Target, an acetyltransferase (GNAT) family protein from Lachnospiraceae: MRVVLKPVERDDITDKVMARFEQPQTTYYFITNGDEEVGVIRIVDKKDGSRKRISPIWVMSEYRNKGYARQAILEAERVYGANDWCLETILQEKGNLHLYESLGYHQTGRIDKINDRMDIVYYEKD

Starting minibinder: MRSAYRELKRAYAAANGIDVDDLPDDEEAKRELAFFLGFPPGEDFDVEDLLEFVAALDRIEDRR

Computed backbone of the complex, before any changes:
């Protein structure tokens, strides 16, 4: 398995989305393995001293639990640098917590309650 | 024909223990869906960011 991040092109998206694409700090990538596109990762890098952000990443259901999300994040770190990242996920999604912690992310301690079954947890990687 | 938006809604519904057919379709419901997906709260997040991400996912479905 060799995961590569392939930038999403402007003609892949509707005209109303193009105005938001004028925010150059944000890049969308297809998560690819060979000729298969298995998901999308959105990366924000403001280049102003603030942390880079994965926000969000989604692997299509038929490709889940095969290491694609892990490899996509490792590839993003290779391309953008391994330090100074942040992201948010849902506390109740334990697989995601395991994934990020195994990659060196730590919880900041901030937790925002959304509803009885969803809490937002905040992660950083130095 | 599968839709990435429908897939995301089903995953959200399962995580919240509700029927996907009972999901509201208002702006607040879309914001919760976006938080479930991993968009940050409190930034200049707009529902259009969710739709943009979903459109990219649907591009994958179209190529299959």
């Amino acid at each position: 398995m060799r995961v590569v991040l392939k930038p999403v092109e402007r003609d892949d998206i509707t005209d109303k989305v193009m105005a938001r694409f004028e925010q150059p700090q944000t890049t969308y990538y297809f998560i690819t393995n060979g000729d298969e596109e298995v998901g999308v990762i959105r990366i924000v890098d403001k280049k102003d001293g603030s942390r880079k952000r994965i926000s969000p990443i989604w692997v299509m259901s038929e490709y889940r639990n095969k290491g694609y999300a892990r490899q996509a994040i490792l590839e993003a770190e290779r391309v953008y640098g391994a330090n100074d990242w942040c992201l948010e996920t849902i506390l109740q999604e334990k697989g995601n917590l395991h994934l990020y912690e195994s990659l060196g992310y730590h919880q900041t301690g901030r937790i925002d309650k959304i509803n009885d079954r969803m809490d937002i947890v905040y992660y950083e990687k130095d | 024909m599968r839709s990435a938006y429908r897939e995301l809604k089903r995953a959200y519904a399962a995580a919240n223990g509700i029927d996907v057919d009972d999901l509201p379709d208002d702006e607040e419901a879309k914001r919760e869906l976006a938080f479930f997906l991993g968009f940050p709260p409190g930034e200049d997040f707009d529902v259009e960011d969710l739709l943009e991400f979903v459109a990219a996912l649907d591009r994958i479905e179209d190529r299959r």

The structures here are modeled, so every effect on binding is a prediction rather than a measurement.

## Design 1

How do the binder mutations A15R, E43R and E48K compare with the starting sequence, our first baseline?

Prediction: The design underperforms badly in silico, with no reliable pose. In the baseline, helix 1's A15 grazes target E93 and R117, loop residue E43 has no steady partner, and helix 3's E48 lies against target R20. Added positive charge near those arginines may be repulsive.

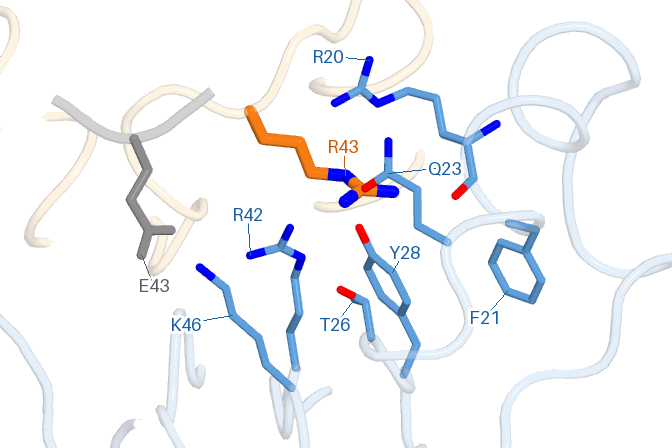
E43R overlaid on the baseline pose near target R20, R42 and K46, with the old side chain gray, the new orange and target residues blue. Throughout, dashed lines are the polar contacts of just the one model drawn; some don't hold up in repeat predictions, and the text doesn't count them.

## Design 2

What follows from G17S, D46E and R59I?

Prediction: The design ties with the baseline in silico and is not kept. In the binder's loops, S17 gains a hydrogen bond to target R117, while E46 loses the salt bridge to target R20. On helix 3, I59 keeps contact with target F30 but gives up the bridge to D12. Gains and losses may cancel.

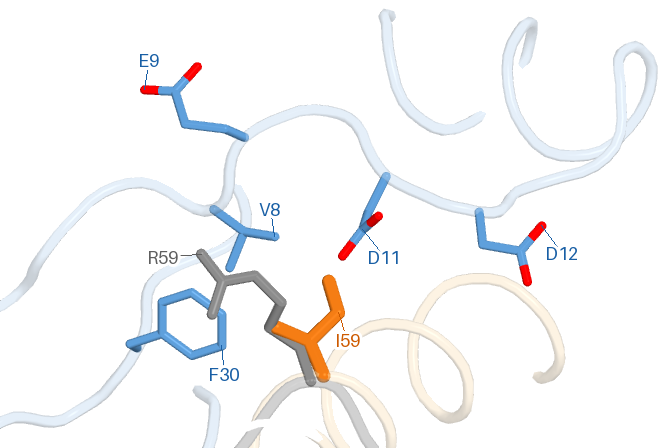
R59I with target D11, D12 and F30.

## Design 3

What do E32D, E48A and A56L do?

Prediction: The design outperforms in silico and becomes the baseline. On helix 3, A56 reached only target V40, whereas leucine also meets V8, Y28 and F30. Filling this hydrophobic patch plausibly helps, though the mutation is not tested alone. A48 still touches target R20, and the shorter D32 on helix 2 eases away from target I114.

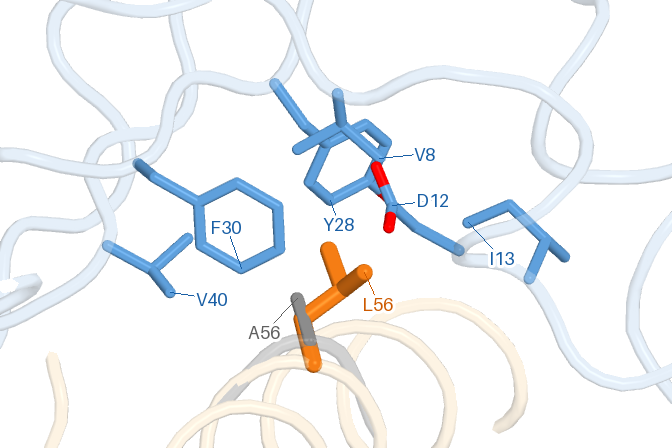
A56L with target V8, Y28, F30 and V40.

## Design 4

How does helix 3 respond to F53V, L57Q and R59P?

Prediction: By the model, binding is far less likely, and no dependable pose emerges. Binder F53 had nestled among target residues including Y28, V40, P56 and W58, with L57 covering G39, V40 and W58. Smaller or polar replacements probably weaken this core, and proline may distort the helix.

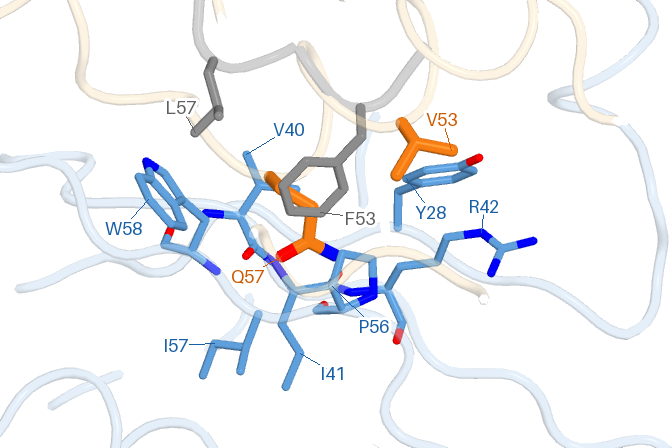
L57Q and F53V overlaid on the baseline pose by target Y28, V40 and W58.

## Design 5

What happens with P41I, L56H and L57A?

Prediction: This design falls far behind in silico and finds no convincing pose. Loop residue P41 had rested on target I120 and Y122. Polar histidine and small alanine replace the leucines flanking target V40, probably costing nonpolar packing.

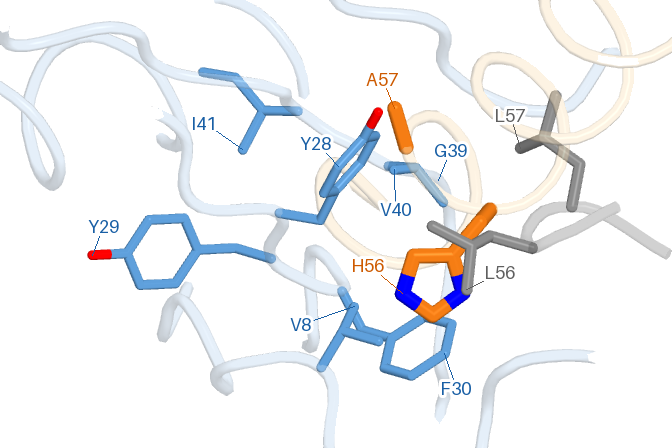
L56H and L57A overlaid on the baseline pose near target V8, F30 and V40.

## Design 6

How do F53Q, L57F and R63K fare?

Prediction: The model makes binding much less likely and cannot place the binder with confidence. A ring at binder position 57 may not compensate for the one removed from the hydrophobic site at 53. Lysine retains the charge of R63, which had formed salt bridges with target D12 and E37.

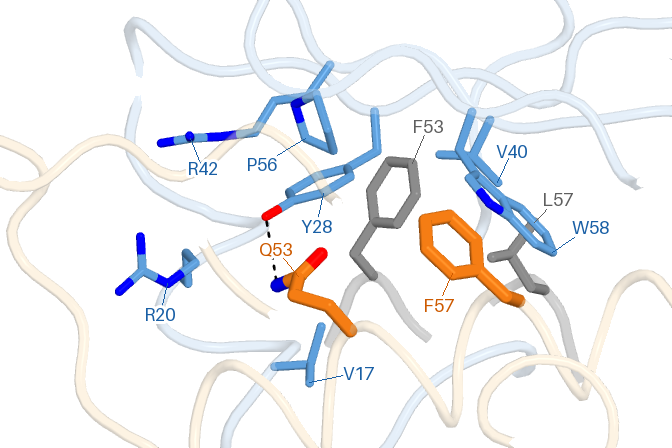
F53Q and L57F with target Y28, V40 and W58.

## Design 7

What about D44S, E52V and F53Q?

Prediction: The design underperforms in silico. Q53 keeps target V40 and P56 but loses contacts including Y28 and W58, suggesting that glutamine fills the site poorly. Neighboring V52 adds contacts with target R20 and F21, while loop residue S44 forfeits a salt bridge to target K46.

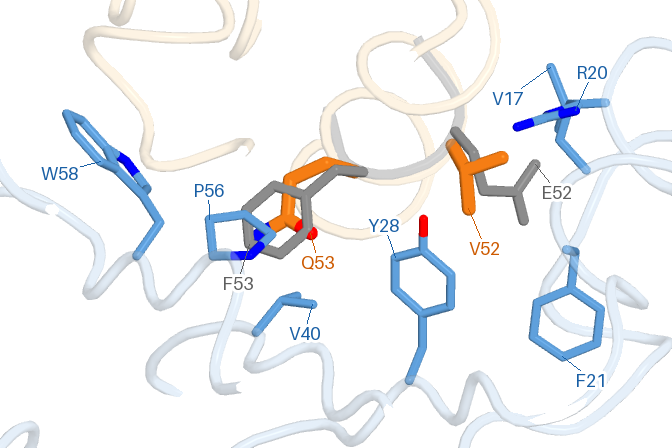
F53Q and E52V with target F21, Y28, V40 and P56.

## Design 8

Where do Y12E, E52T and L57Y leave the binder?

Prediction: It is far less likely to bind, by the model, and its pose is uncertain. Helix 1's Y12 had leaned on target M118, a poor partner for glutamate, and E52 on target V17 and Y28. Tyrosine may also fit badly in L57's place beside target W58.

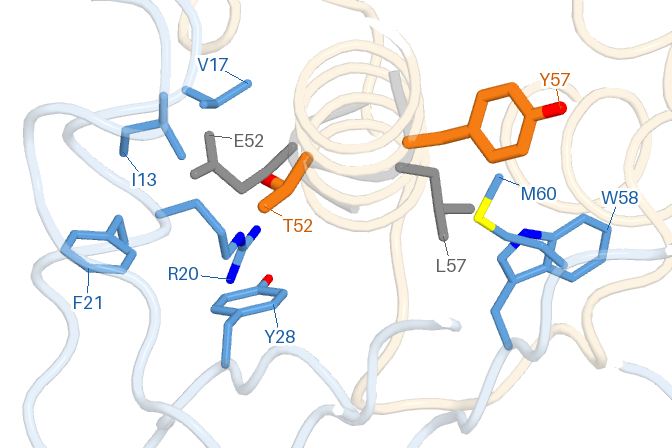
E52T and L57Y with target V17, Y28 and W58.

## Design 9

What is the effect of F35W, F53Y and R64L?

Prediction: The baseline outperforms this design in silico. Y53 hydrogen-bonds to the backbone of target V40 and W58 but loses I41, R42 and I57, so its hydroxyl may shift the ring. At the binder's tip, L64 loses a salt bridge to target E62 and a hydrogen bond to Y63. Helix 2's W35 keeps target I114 and I120.

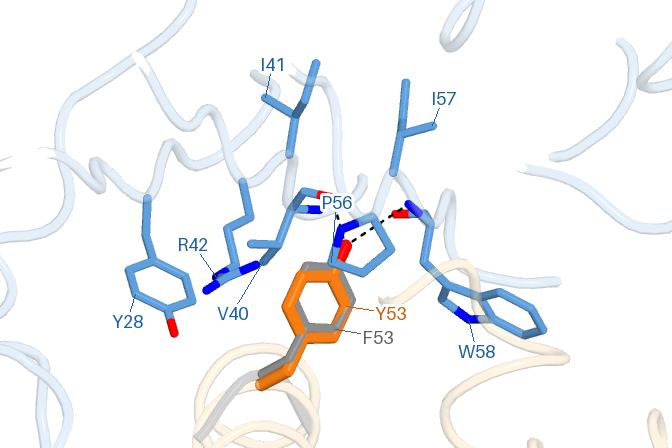
F53Y with target V40, R42, I57 and W58.

## Design 10

How do L37V, L57I and I60W compare?

Prediction: Binding becomes much less likely, by the model. I57 leaves target G39 and V40, touching W58 and M60. W60 hydrogen-bonds to target E37 but also loses G39. Branching at 57 and bulk at 60 may keep helix 3 from lying snugly on this strand. Helix 2's V37 retains target P56 and W58.

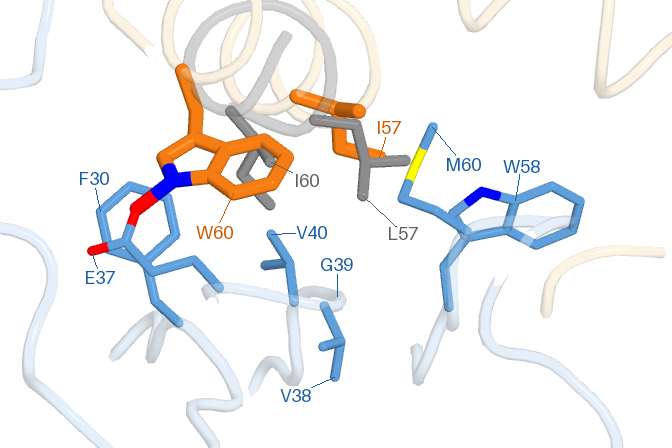
I60W and L57I with target E37, G39, V40 and W58.

## Design 11

What comes of G38R, D49S and R63K?

Prediction: The design underperforms by a wide margin in silico. Loop residue R38 reaches target E88 and T89, but on helix 3, S49 trades salt bridges with target R20 and R42 for a hydrogen bond to R20, and K63 loses the bridges to target D12 and E37. Those lost pairs may matter, as may glycine's flexibility.

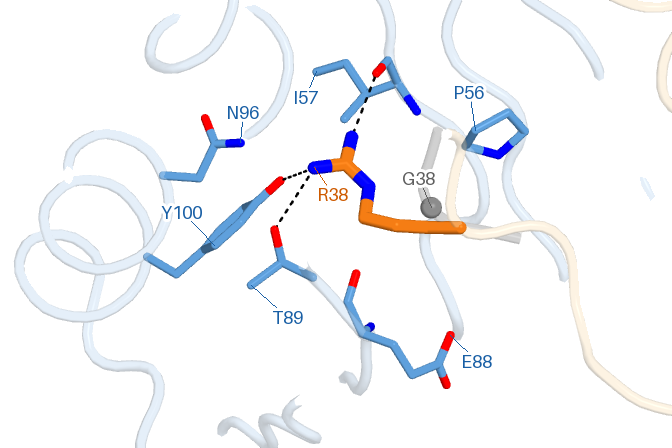
G38R with target P56, E88 and T89.

## Design 12

How does the model treat A48L, L56Y and L57I?

Prediction: It rates binding far less likely and offers no trustworthy pose. Tyrosine may crowd L56's site among target V8, Y28, F30 and V40. The design also repeats L57I and enlarges the side chain facing target R20, so the cause is unresolved.

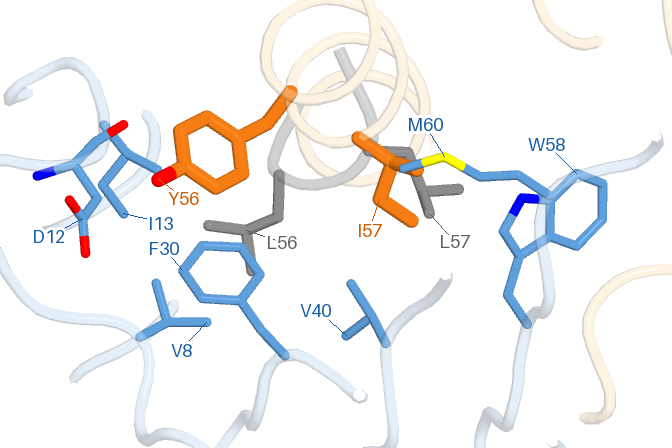
L56Y and L57I with target V8, F30, V40 and W58.

## Design 13

What results from R2A, A48W and L56W?

Prediction: In silico it underperforms severely, with no settled pose. R2, near the binder's N terminus, had paired with target E62. Tryptophans facing target R20 and the V8 patch may be too large to let helix 3 seat.

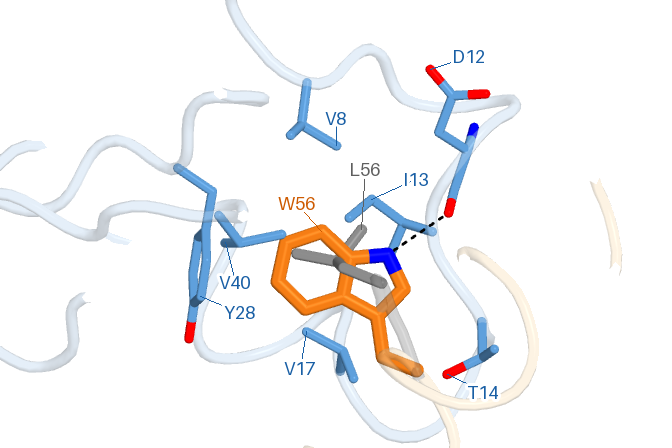
L56W with target V8, Y28 and V40.

## Design 14

What changes with D32V, F35W and P40R?

Prediction: By the model, binding is about as likely as before, and the baseline stays. V32 packs against target I114 and M118, and W35 keeps phenylalanine's partners. In the loop, R40 gains a salt bridge to target E88 but sits near the positive R53, which may offset it. W35's tolerance here points toward design 9's other mutations as its problem.

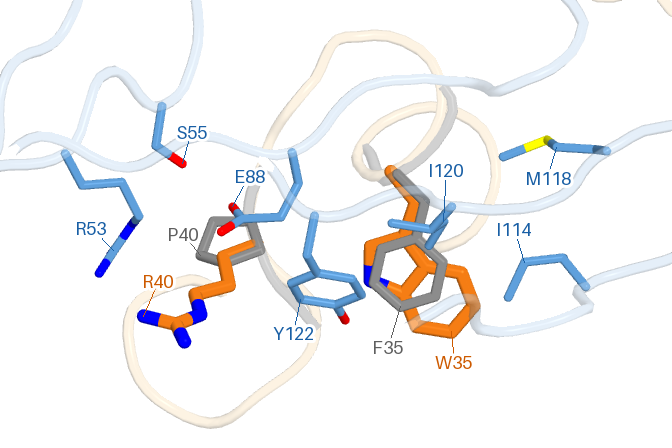
P40R and F35W with target R53, E88, I114 and I120.

## Design 15

How do R2S, L8I and N16L perform?

Prediction: They outperform the baseline in silico and are carried forward. On helix 1, L16 gives up a hydrogen bond to target N115, keeps its backbone bond to R117 and adds packing on M118, whose nonpolar side chain may suit leucine. I8 stays on target W58, and S2 loses the bridge to target E62. No mutation can be credited alone.

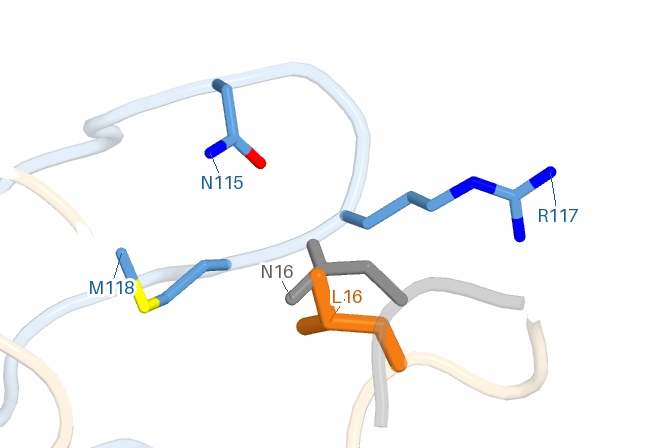
N16L with target N115, R117 and M118.

## Design 16

What do E7D, P40V and L56K bring?

Prediction: The design is far less likely to bind, by the model. K56 keeps target V8 and Y28 but loses F30 and V40, probably because a charge suits this hydrophobic patch poorly. Helix 1's D7 retains hydrogen bonds to target W58 and S61 but packs less, while the binder's V40 adds contact with target E88.

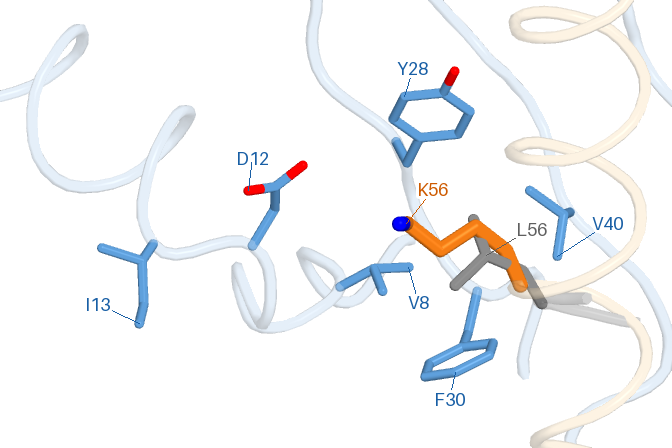
L56K with target V8, Y28, F30 and V40.

## Design 17

What is the outcome of G17Q, F36Y and V54I?

Prediction: This design outperforms in silico and takes over as baseline. On helix 2, Y36 preserves phenylalanine's packing on target W58, I90 and E93 and adds a hydrogen bond to E93. That is the most visible explanation, though not an isolated one: Q17 only brushes target R117, and I54 has no steady target contact.

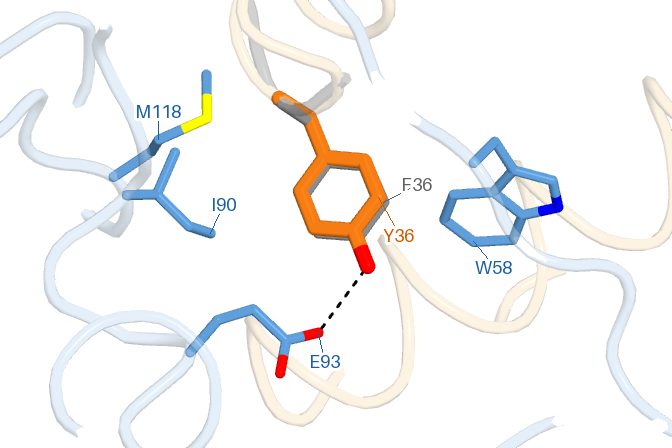
F36Y with target W58, I90 and E93.

## Design 18

How do Y36W, R59N and I60H turn out?

Prediction: The design underperforms in silico. W36 keeps tyrosine's contacts and adds target M118, so contacts there do not explain the drop. H60 loses isoleucine's packing on target F30 and G39, a more plausible cause. Position 59 has little contact either way.

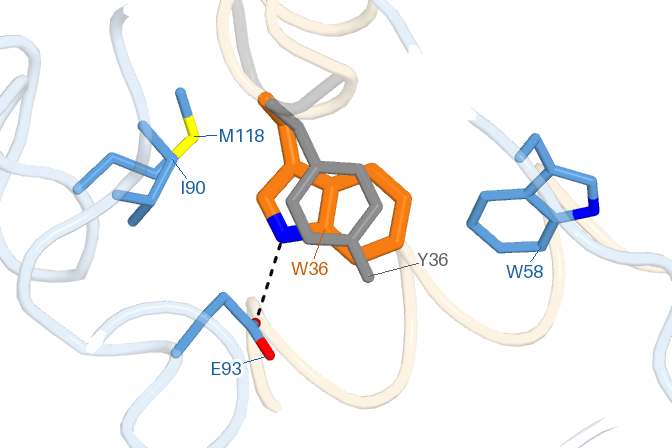
Y36W with target W58, I90, E93 and M118.

## What the target wants

Design 17 is the best overall, carrying the mutations of designs 3 and 15 as well as its own. It far outperforms the start in silico, with a confidently predicted interface.

Final sequence: MSSAYREIKRAYAAALQIDVDDLPDDEEAKRDLAFYLGFPPGEDFDVADLLEFIALLDRIEDRR

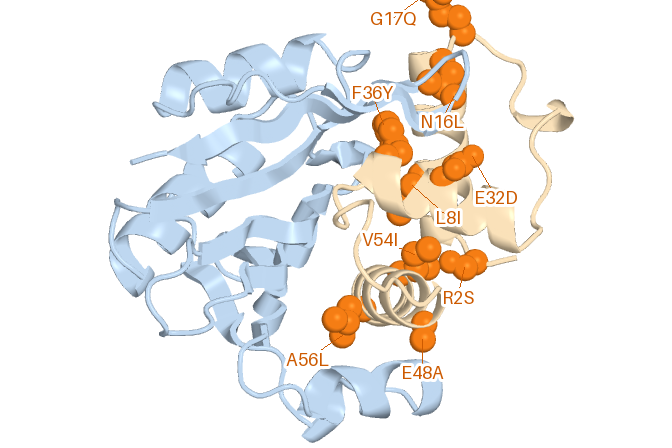
The final complex, target pale blue and binder pale orange, with side chains that differ from the start as orange spheres.

The predictions favor a hydrophobic face on binder helix 3: phenylalanine at 53, leucines at 56 and 57, and isoleucine at 60, covering target V8, Y28, F30, G39, V40, P56 and W58. From helices 1 and 2, they favor nonpolar residues at 8 and 37 against target W58, leucine at 16 against M118, an aromatic at 35 against I114 and I120, and tyrosine at 36 to pack on W58 and hydrogen-bond to E93. Around the edge, the best design pairs D46 and D49 with target R20, and R63 with target D12 and E37.

The predictions disfavor shrinking the helix 3 core, adding polarity or charge to it, or substituting bulkier rings. Even L57I appears only in designs that fall far behind. Because mutations always come in groups, each of these preferences is an inference.